# Fitting a minibinder to a Streptomyces anti-sigma factor antagonist

The binding site on this Streptomyces anti-sigma factor antagonist poses a problem of mixed chemistry. Its helices display leucine, isoleucine and valine alongside small polar residues and scattered charges. A binder has to cover the greasy patches while leaving the polar groups a partner or access to water.

The target sequence is: MDGEMAVRQEHGALVVAATGPLDIDNVAPLGETLQKAAEDGVARVVVDLSAVTFADSSTVNVLIQAHDALGPALRLAAPSAVLARLFTLTGLDTVLPLYESVAEALDAEPPAPLGAEDGEREG

The starting design, a 64-residue minibinder, is: SIIRAFLAVFKSDGPDEALRGFIREARRIYNALTDPEDKELFKMMALEFIALLREEIKRRKAAQ

Structure prediction before any mutation:
Amino acid sequence: MDGEMAVRQEHGALVVAATGPLDIDNVAPLGETLQKAAEDGVARVVVDLSAVTFADSSTVNVLIQAHDALGPALRLAAPSAVLARLFTLTGLDTVLPLYESVAEALDAEPPAPLGAEDGEREG
Amino acid sequence: SIIRAFLAVFKSDGPDEALRGFIREARRIYNALTDPEDKELFKMMALEFIALLREEIKRRKAAQ
């Protein structure tokens, strides 16, 4: 019952919607789907977190590994307030584009090179 | 960000040393936080990451 995942395409983007609590017992299908998307060269992958009620380190690990495989193609949408705070504390939101809704994630332009807007240079 | 340190364990030829770096980074972040609720949330996640990384290192050593 829990951990059901739905996959659809929209405007050439892959939308992966996860449901329920995510933990080590049920997160593997999400990881496999994202790795397959990377193998298929999908240019835009949105993970819809709106129905995700809980996530642990195994879930974050899956998202981190997916980022390593997909790079800027991977986007996260609609995390709960608790999840969003966790992403902020760990810095995941500085690595993966985070959107309030799937619609916003789908409408966003592909990641472009960031200009030198006087942001801190990092060595 | 501990995300970089996390990935380094997976990509390093010296994963034990990389794990030590992850723990150091996690401790630094924890000590910099001031909101008790944030500190507790971060600590719980960091401890879970450490356990996950230790299991991965064990798995890799067993598979060599």
């Amino acid at each position: 019952m829990d951990g059901e995942m739905a996959v659809r395409q929209e405007h050439g983007a892959l939308v992966v919607a996860a449901t329920g609590p995510l933990d080590i017992d049920n997160v593997a299908p999400l990881g496999e789907t994202l790795q397959k998307a990377a193998e298929d060269g999908v240019a835009r992958v949105v993970v819809d977190l709106s129905a995700v009620t809980f996530a642990d380190s195994s879930t974050v690990n899956v998202l981190i590994q997916a980022h390593d495989a997909l790079g800027p193609a991977l986007r996260l949408a609609a995390p709960s307030a608790v999840l969003a705070r966790l992403f902020t504390l760990t810095g995941l939101d500085t690595v993966l584009p985070l959107y309030e809704s799937v619609a916003e994630a789908l409408d966003a332009e592909p990641p472009a090179p960031l200009g030198a807007e006087d942001g801190e240079r990092e060595g | 960000s501990i995300i970089r340190a996390f990935l380094a364990v997976f990509k390093s030829d010296g994963p034990d040393e990389a794990l030590r770096g992850f723990i150091r980074e996690a401790r630094r972040i924890y000590n910099a936080l001031t909101d008790p609720e944030d500190k507790e949330l971060f600590k719980m996640m960091a401890l879970e990451f450490i356990a996950l990384l230790r299991e991965e290192i064990k798995r890799r050593k067993a598979a060599q």

All structures here are predictions, and the binding outcomes are computed from them rather than measured. The binder faces the target mainly with helices 1 and 3. Each variant adds one mutation to the working design, meaning the best design so far, and is compared with it.

## The loop and helix 1

L33W, in a binder loop, reduces predicted binding. The original leucine rests against the target's L89, whereas the tryptophan variant cannot be placed on the target with confidence. The large indole ring may be hard to accommodate, although there is no reliable structure to confirm that. L33 stays.

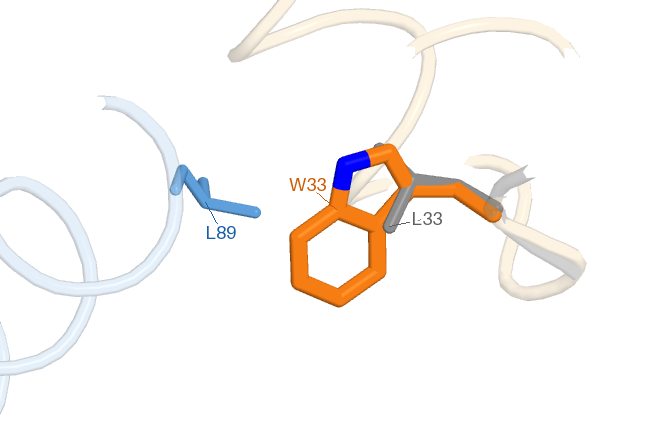
L33W beside the target's L89, with the old side chain in gray, the new one in orange and the target residue in blue. Throughout, dashed lines are the polar contacts of just the one model drawn; the text goes by what most predictions agree on, which may be fewer bonds.

I2L, at the start of helix 1, is predicted to be advantageous. Both isomers touch the target's T90, but with leucine the backbones of binder residues 2 and 3 also hydrogen-bond to the T90 backbone. The binder's I3 now reaches target G91, and its R4 bonds to the backbone of target T94, while a salt bridge between binder K11 and target D68 is lost. Moving the side-chain branch away from the backbone may let this end of the helix settle closer. I2L enters the working design.

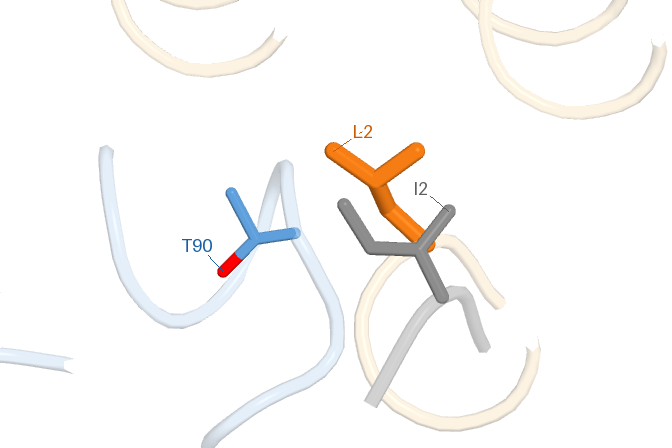
I2L next to the target's T90.

Farther along helix 1, F10Q improves predicted binding. The phenylalanine only grazes the target's N61 and Q65, while glutamine makes a hydrogen bond to N61. An amide can both donate and accept hydrogen bonds, which probably suits this polar patch better than an aromatic ring does. F10Q is carried forward.

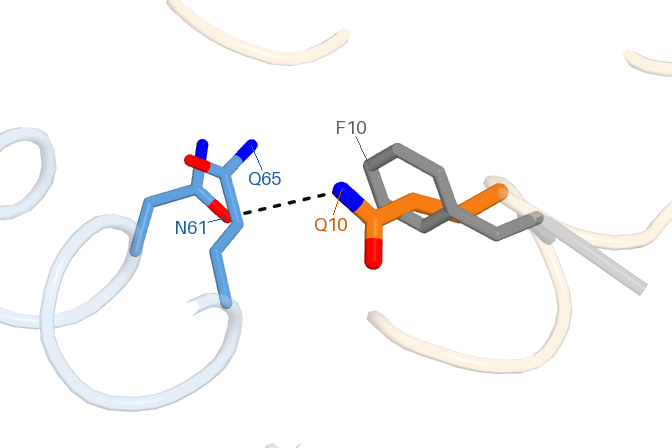
F10Q with the target's N61 and Q65.

## Helix 3 against the target's R85 and L89

D38Q is predicted to be damaging. The binder's aspartate forms a salt bridge with target R85 and touches L89. Glutamine still contacts both, but has no charge to pair with the arginine, and the binder's L41 loses contact with L89. The missing ion pair is the likely cost, and D38 is retained.

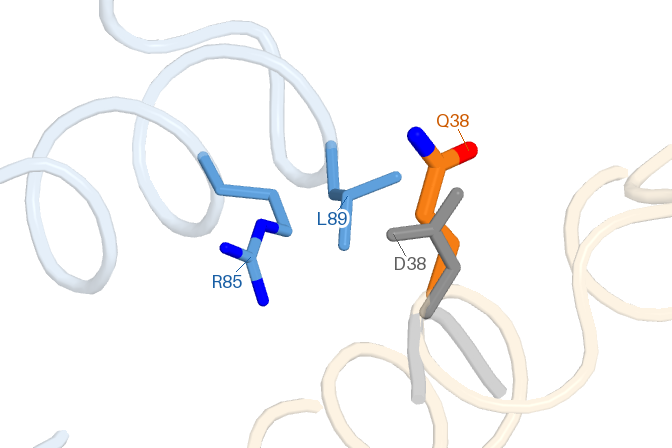
D38Q with the target's R85 and L89.

With D38I, predicted binding is also reduced. Isoleucine lies against target R85 without a salt bridge and does not reach L89. The binder's L41 also lets go of L89, and its M45 parts from target D56 and S57. Since neither a polar nor a greasy neutral residue matches aspartate, the negative charge appears to matter. The working design stays as it is.

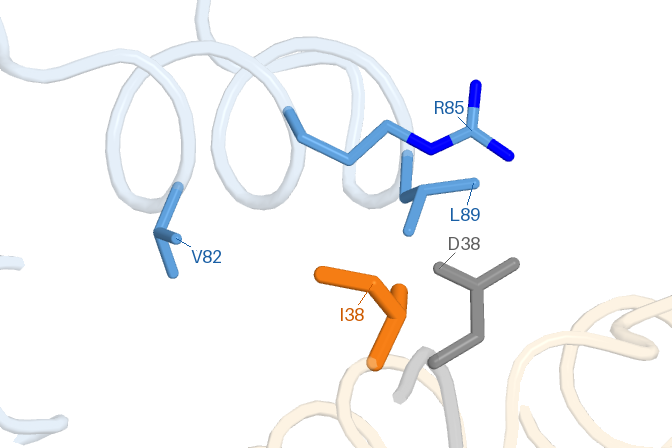
D38I among the target's V82, R85 and L89.

One helical turn away, L41V leaves predicted binding essentially unchanged. The binder's leucine spans target V82, R85, L86 and L89, and the shorter valine reaches only L89. Those extra contacts seem to contribute little, but with no gain the mutation is not adopted.

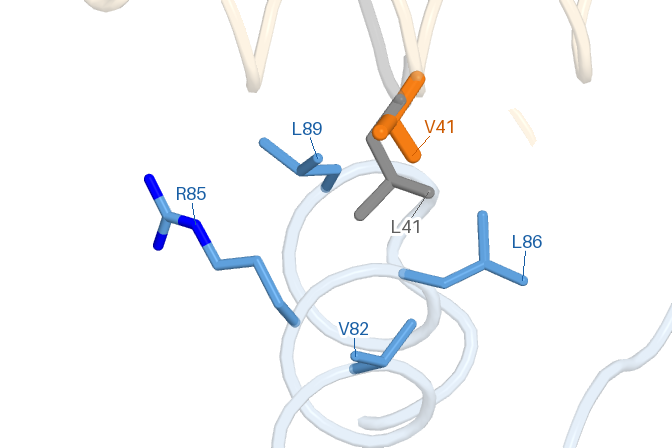
L41V facing the target's V82, R85, L86 and L89.

L41A is predicted to be tolerated, ranking about level with the working design. Of leucine's broad footprint, alanine keeps just a faint touch on target L86. Evidently a residue can have many neighbors in a model without being essential to the interface. The working design keeps L41.

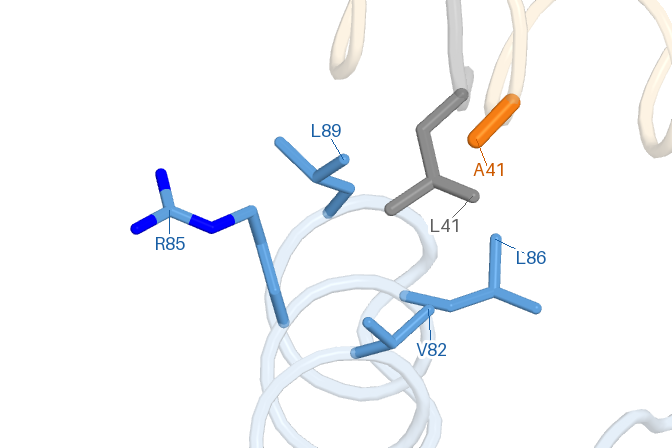
L41A facing the target's V82, R85, L86 and L89.

## Helix 1 around the target's I64 and T90

L7I improves predicted binding. Leucine at this binder position only brushes the target's I64 in the working design, whereas isoleucine sits against it. The two are equal in size and similarly hydrophobic, so the benefit probably comes from shape, with isoleucine's branch putting carbon where I64 can meet it. L7I joins I2L and F10Q.

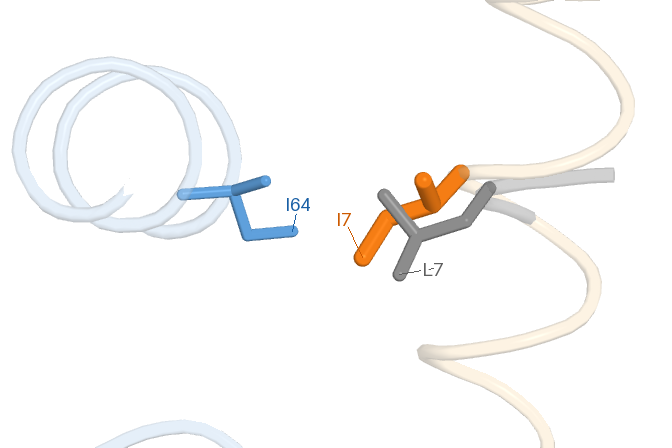
L7I beside the target's I64.

I3H is predicted to be severely damaging. The binder's I3 nestles among target I64, T90, G91 and L92, with its backbone hydrogen-bonded to that of T90. With histidine, no dependable bound arrangement emerges. A flat, polar ring is plausibly a poor match for this largely nonpolar spot, and the variant is set aside.

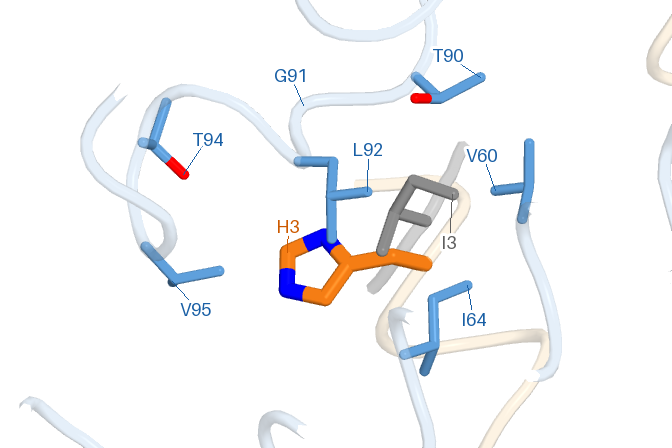
I3H with the target's V60, I64, T90, G91, L92, T94 and V95.

Predicted binding also falls sharply with I3N. In place of isoleucine's well-defined contacts around target I64 and L92, the binder's whole placement becomes uncertain. Asparagine is closer to isoleucine in outline, but burying its amide would mean giving up water, perhaps with no partner in return. I3 remains.

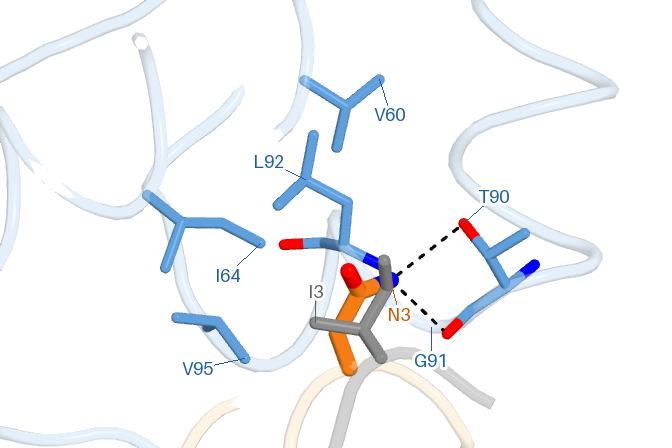
I3N with the target's V60, I64, T90, G91, L92 and V95.

I3L greatly reduces predicted binding. Leucine preserves the backbone hydrogen bond and the contacts with target I64, T90 and L92, trading G91 for V60. A close approach of like charges, binder E48 and target D56, even disappears. These contacts do not explain so large a drop. The result suggests that hydrophobicity alone is insufficient and that isoleucine's particular shape matters, so I3 is kept.

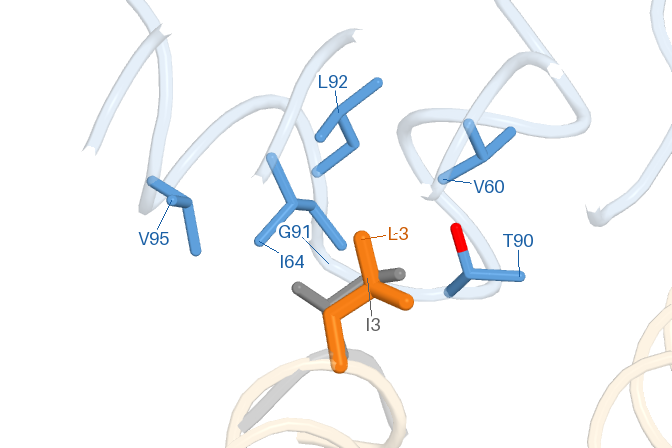
I3L with the target's V60, I64, T90, G91, L92 and V95.

I3K is predicted to be damaging. Lysine holds none of isoleucine's contacts and finds no lasting ones of its own, and the binder adopts a different pose, possibly because that avoids burying a charge. The loss is milder than for the other replacements here, but with the binder moved, that is no evidence that lysine fits the original spot. The mutation is dropped.

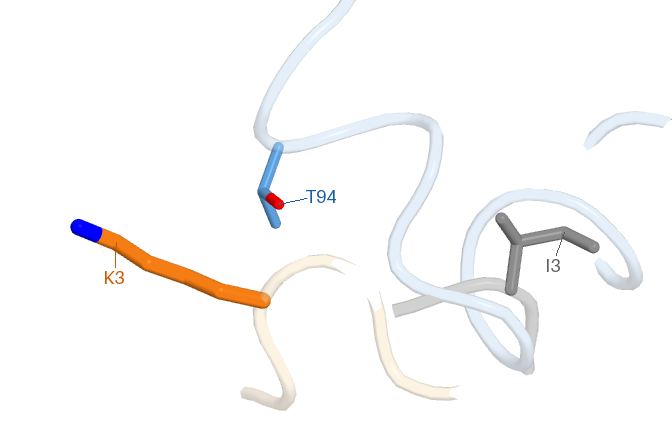
I3K with the target's T94, showing the old binder superimposed on the new pose.

## Both helices, from the target's V60 to V95

On helix 3, F49M is predicted to be advantageous. Phenylalanine contacts the target's S57 and V60, and methionine keeps only V60. A flexible side chain may fit against the valine more comfortably than a rigid ring, though the contacts alone do not account for the gain. F49M becomes part of the working design.

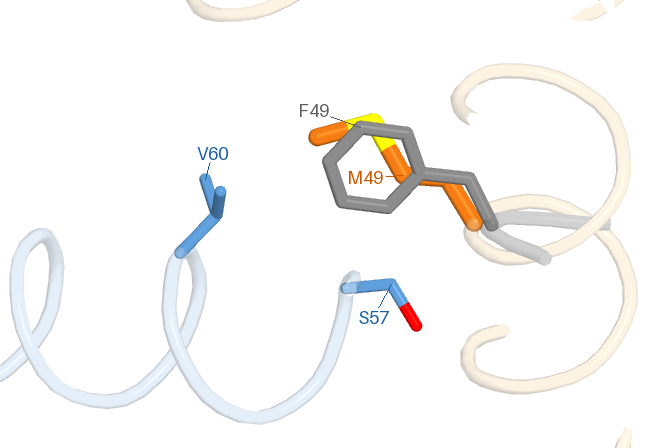
F49M near the target's S57 and V60.

Back on helix 1, predicted binding is about unchanged by R4L. Arginine hydrogen-bonds to the backbone of target T94 and leans on V95, while leucine merely skims V95. That hydrogen bond seems dispensable, perhaps because water can serve in its place. With nothing gained, R4 stays.

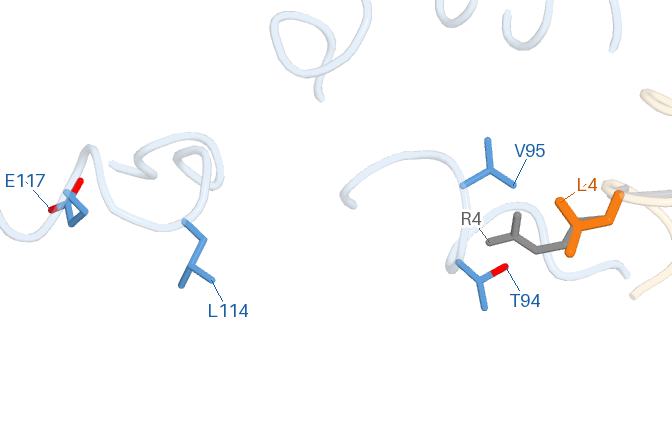
R4L with the target's T94, V95, L114 and E117.

F42Q, on helix 3, strongly reduces predicted binding. The phenylalanine covers target L89 and T90, and glutamine makes no persistent contact with the target. The same substitution helps at binder position 10, where it faces amides, but here it probably strips away needed hydrophobic packing. F42 is retained.

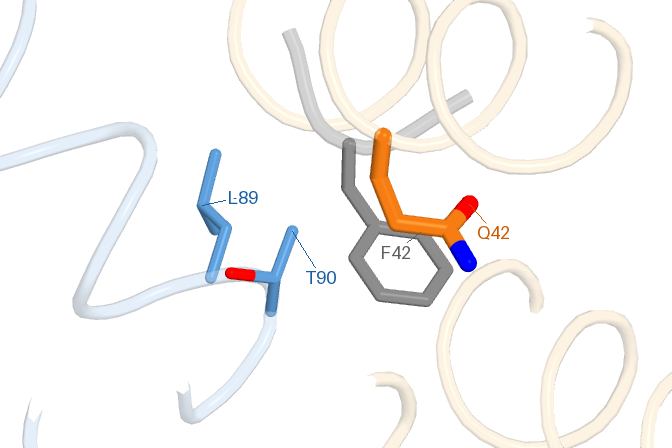
F42Q beside the target's L89 and T90.

D38I, now made in a working design that includes L7I and F49M, is predicted to be highly damaging. Again, the salt bridge to target R85 gives way to simple contact, and position 38 no longer touches L89. Elsewhere, binder Q10 loses a hydrogen bond to target Q65, and binder F42 and M45 separate from target L89 and L86, respectively. Losses on both helices suggest that the ion pair helps hold the whole binder in register. D38 stays.

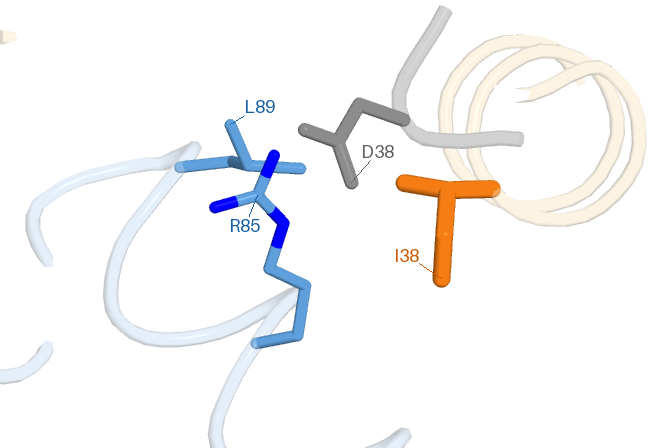
D38I with the target's R85 and L89.

## The interface as a whole

The best design carries I2L, L7I, F10Q and F49M. Its predicted binding is much improved over the start, and its interface is modelled with confidence.

Its sequence is: SLIRAFIAVQKSDGPDEALRGFIREARRIYNALTDPEDKELFKMMALEMIALLREEIKRRKAAQ

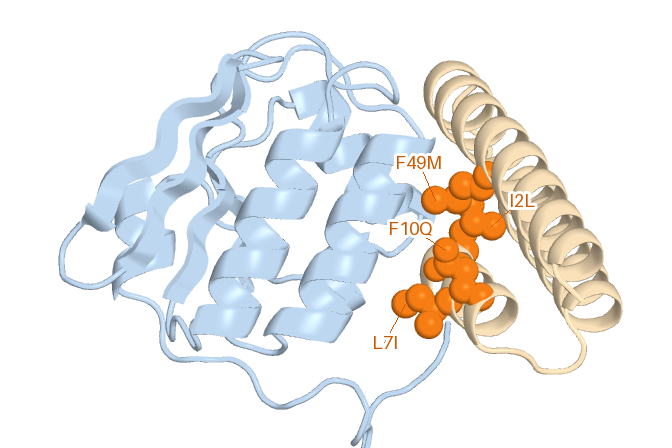
The final complex, with the target in pale blue, the binder in pale orange and the side chains that differ from the start as orange spheres.

The predictions favor a binder anchored at three positions: isoleucine at 3, among the target's I64, T90, G91 and L92; phenylalanine at 42, over target L89 and T90; and aspartate at 38, paired with target R85. Around these anchors they prefer leucine at 2 against target T90, isoleucine at 7 against I64, methionine at 49 against V60, and glutamine at 10, which bonds to both N61 and Q65 in the final model.

There is more latitude at binder position 41, which accepts smaller nonpolar side chains, and at position 4, which accepts leucine. The changes the predictions disfavor are tryptophan at 33, a neutral residue at 38, a polar amide at 42, and every replacement tried for I3, even its isomer leucine.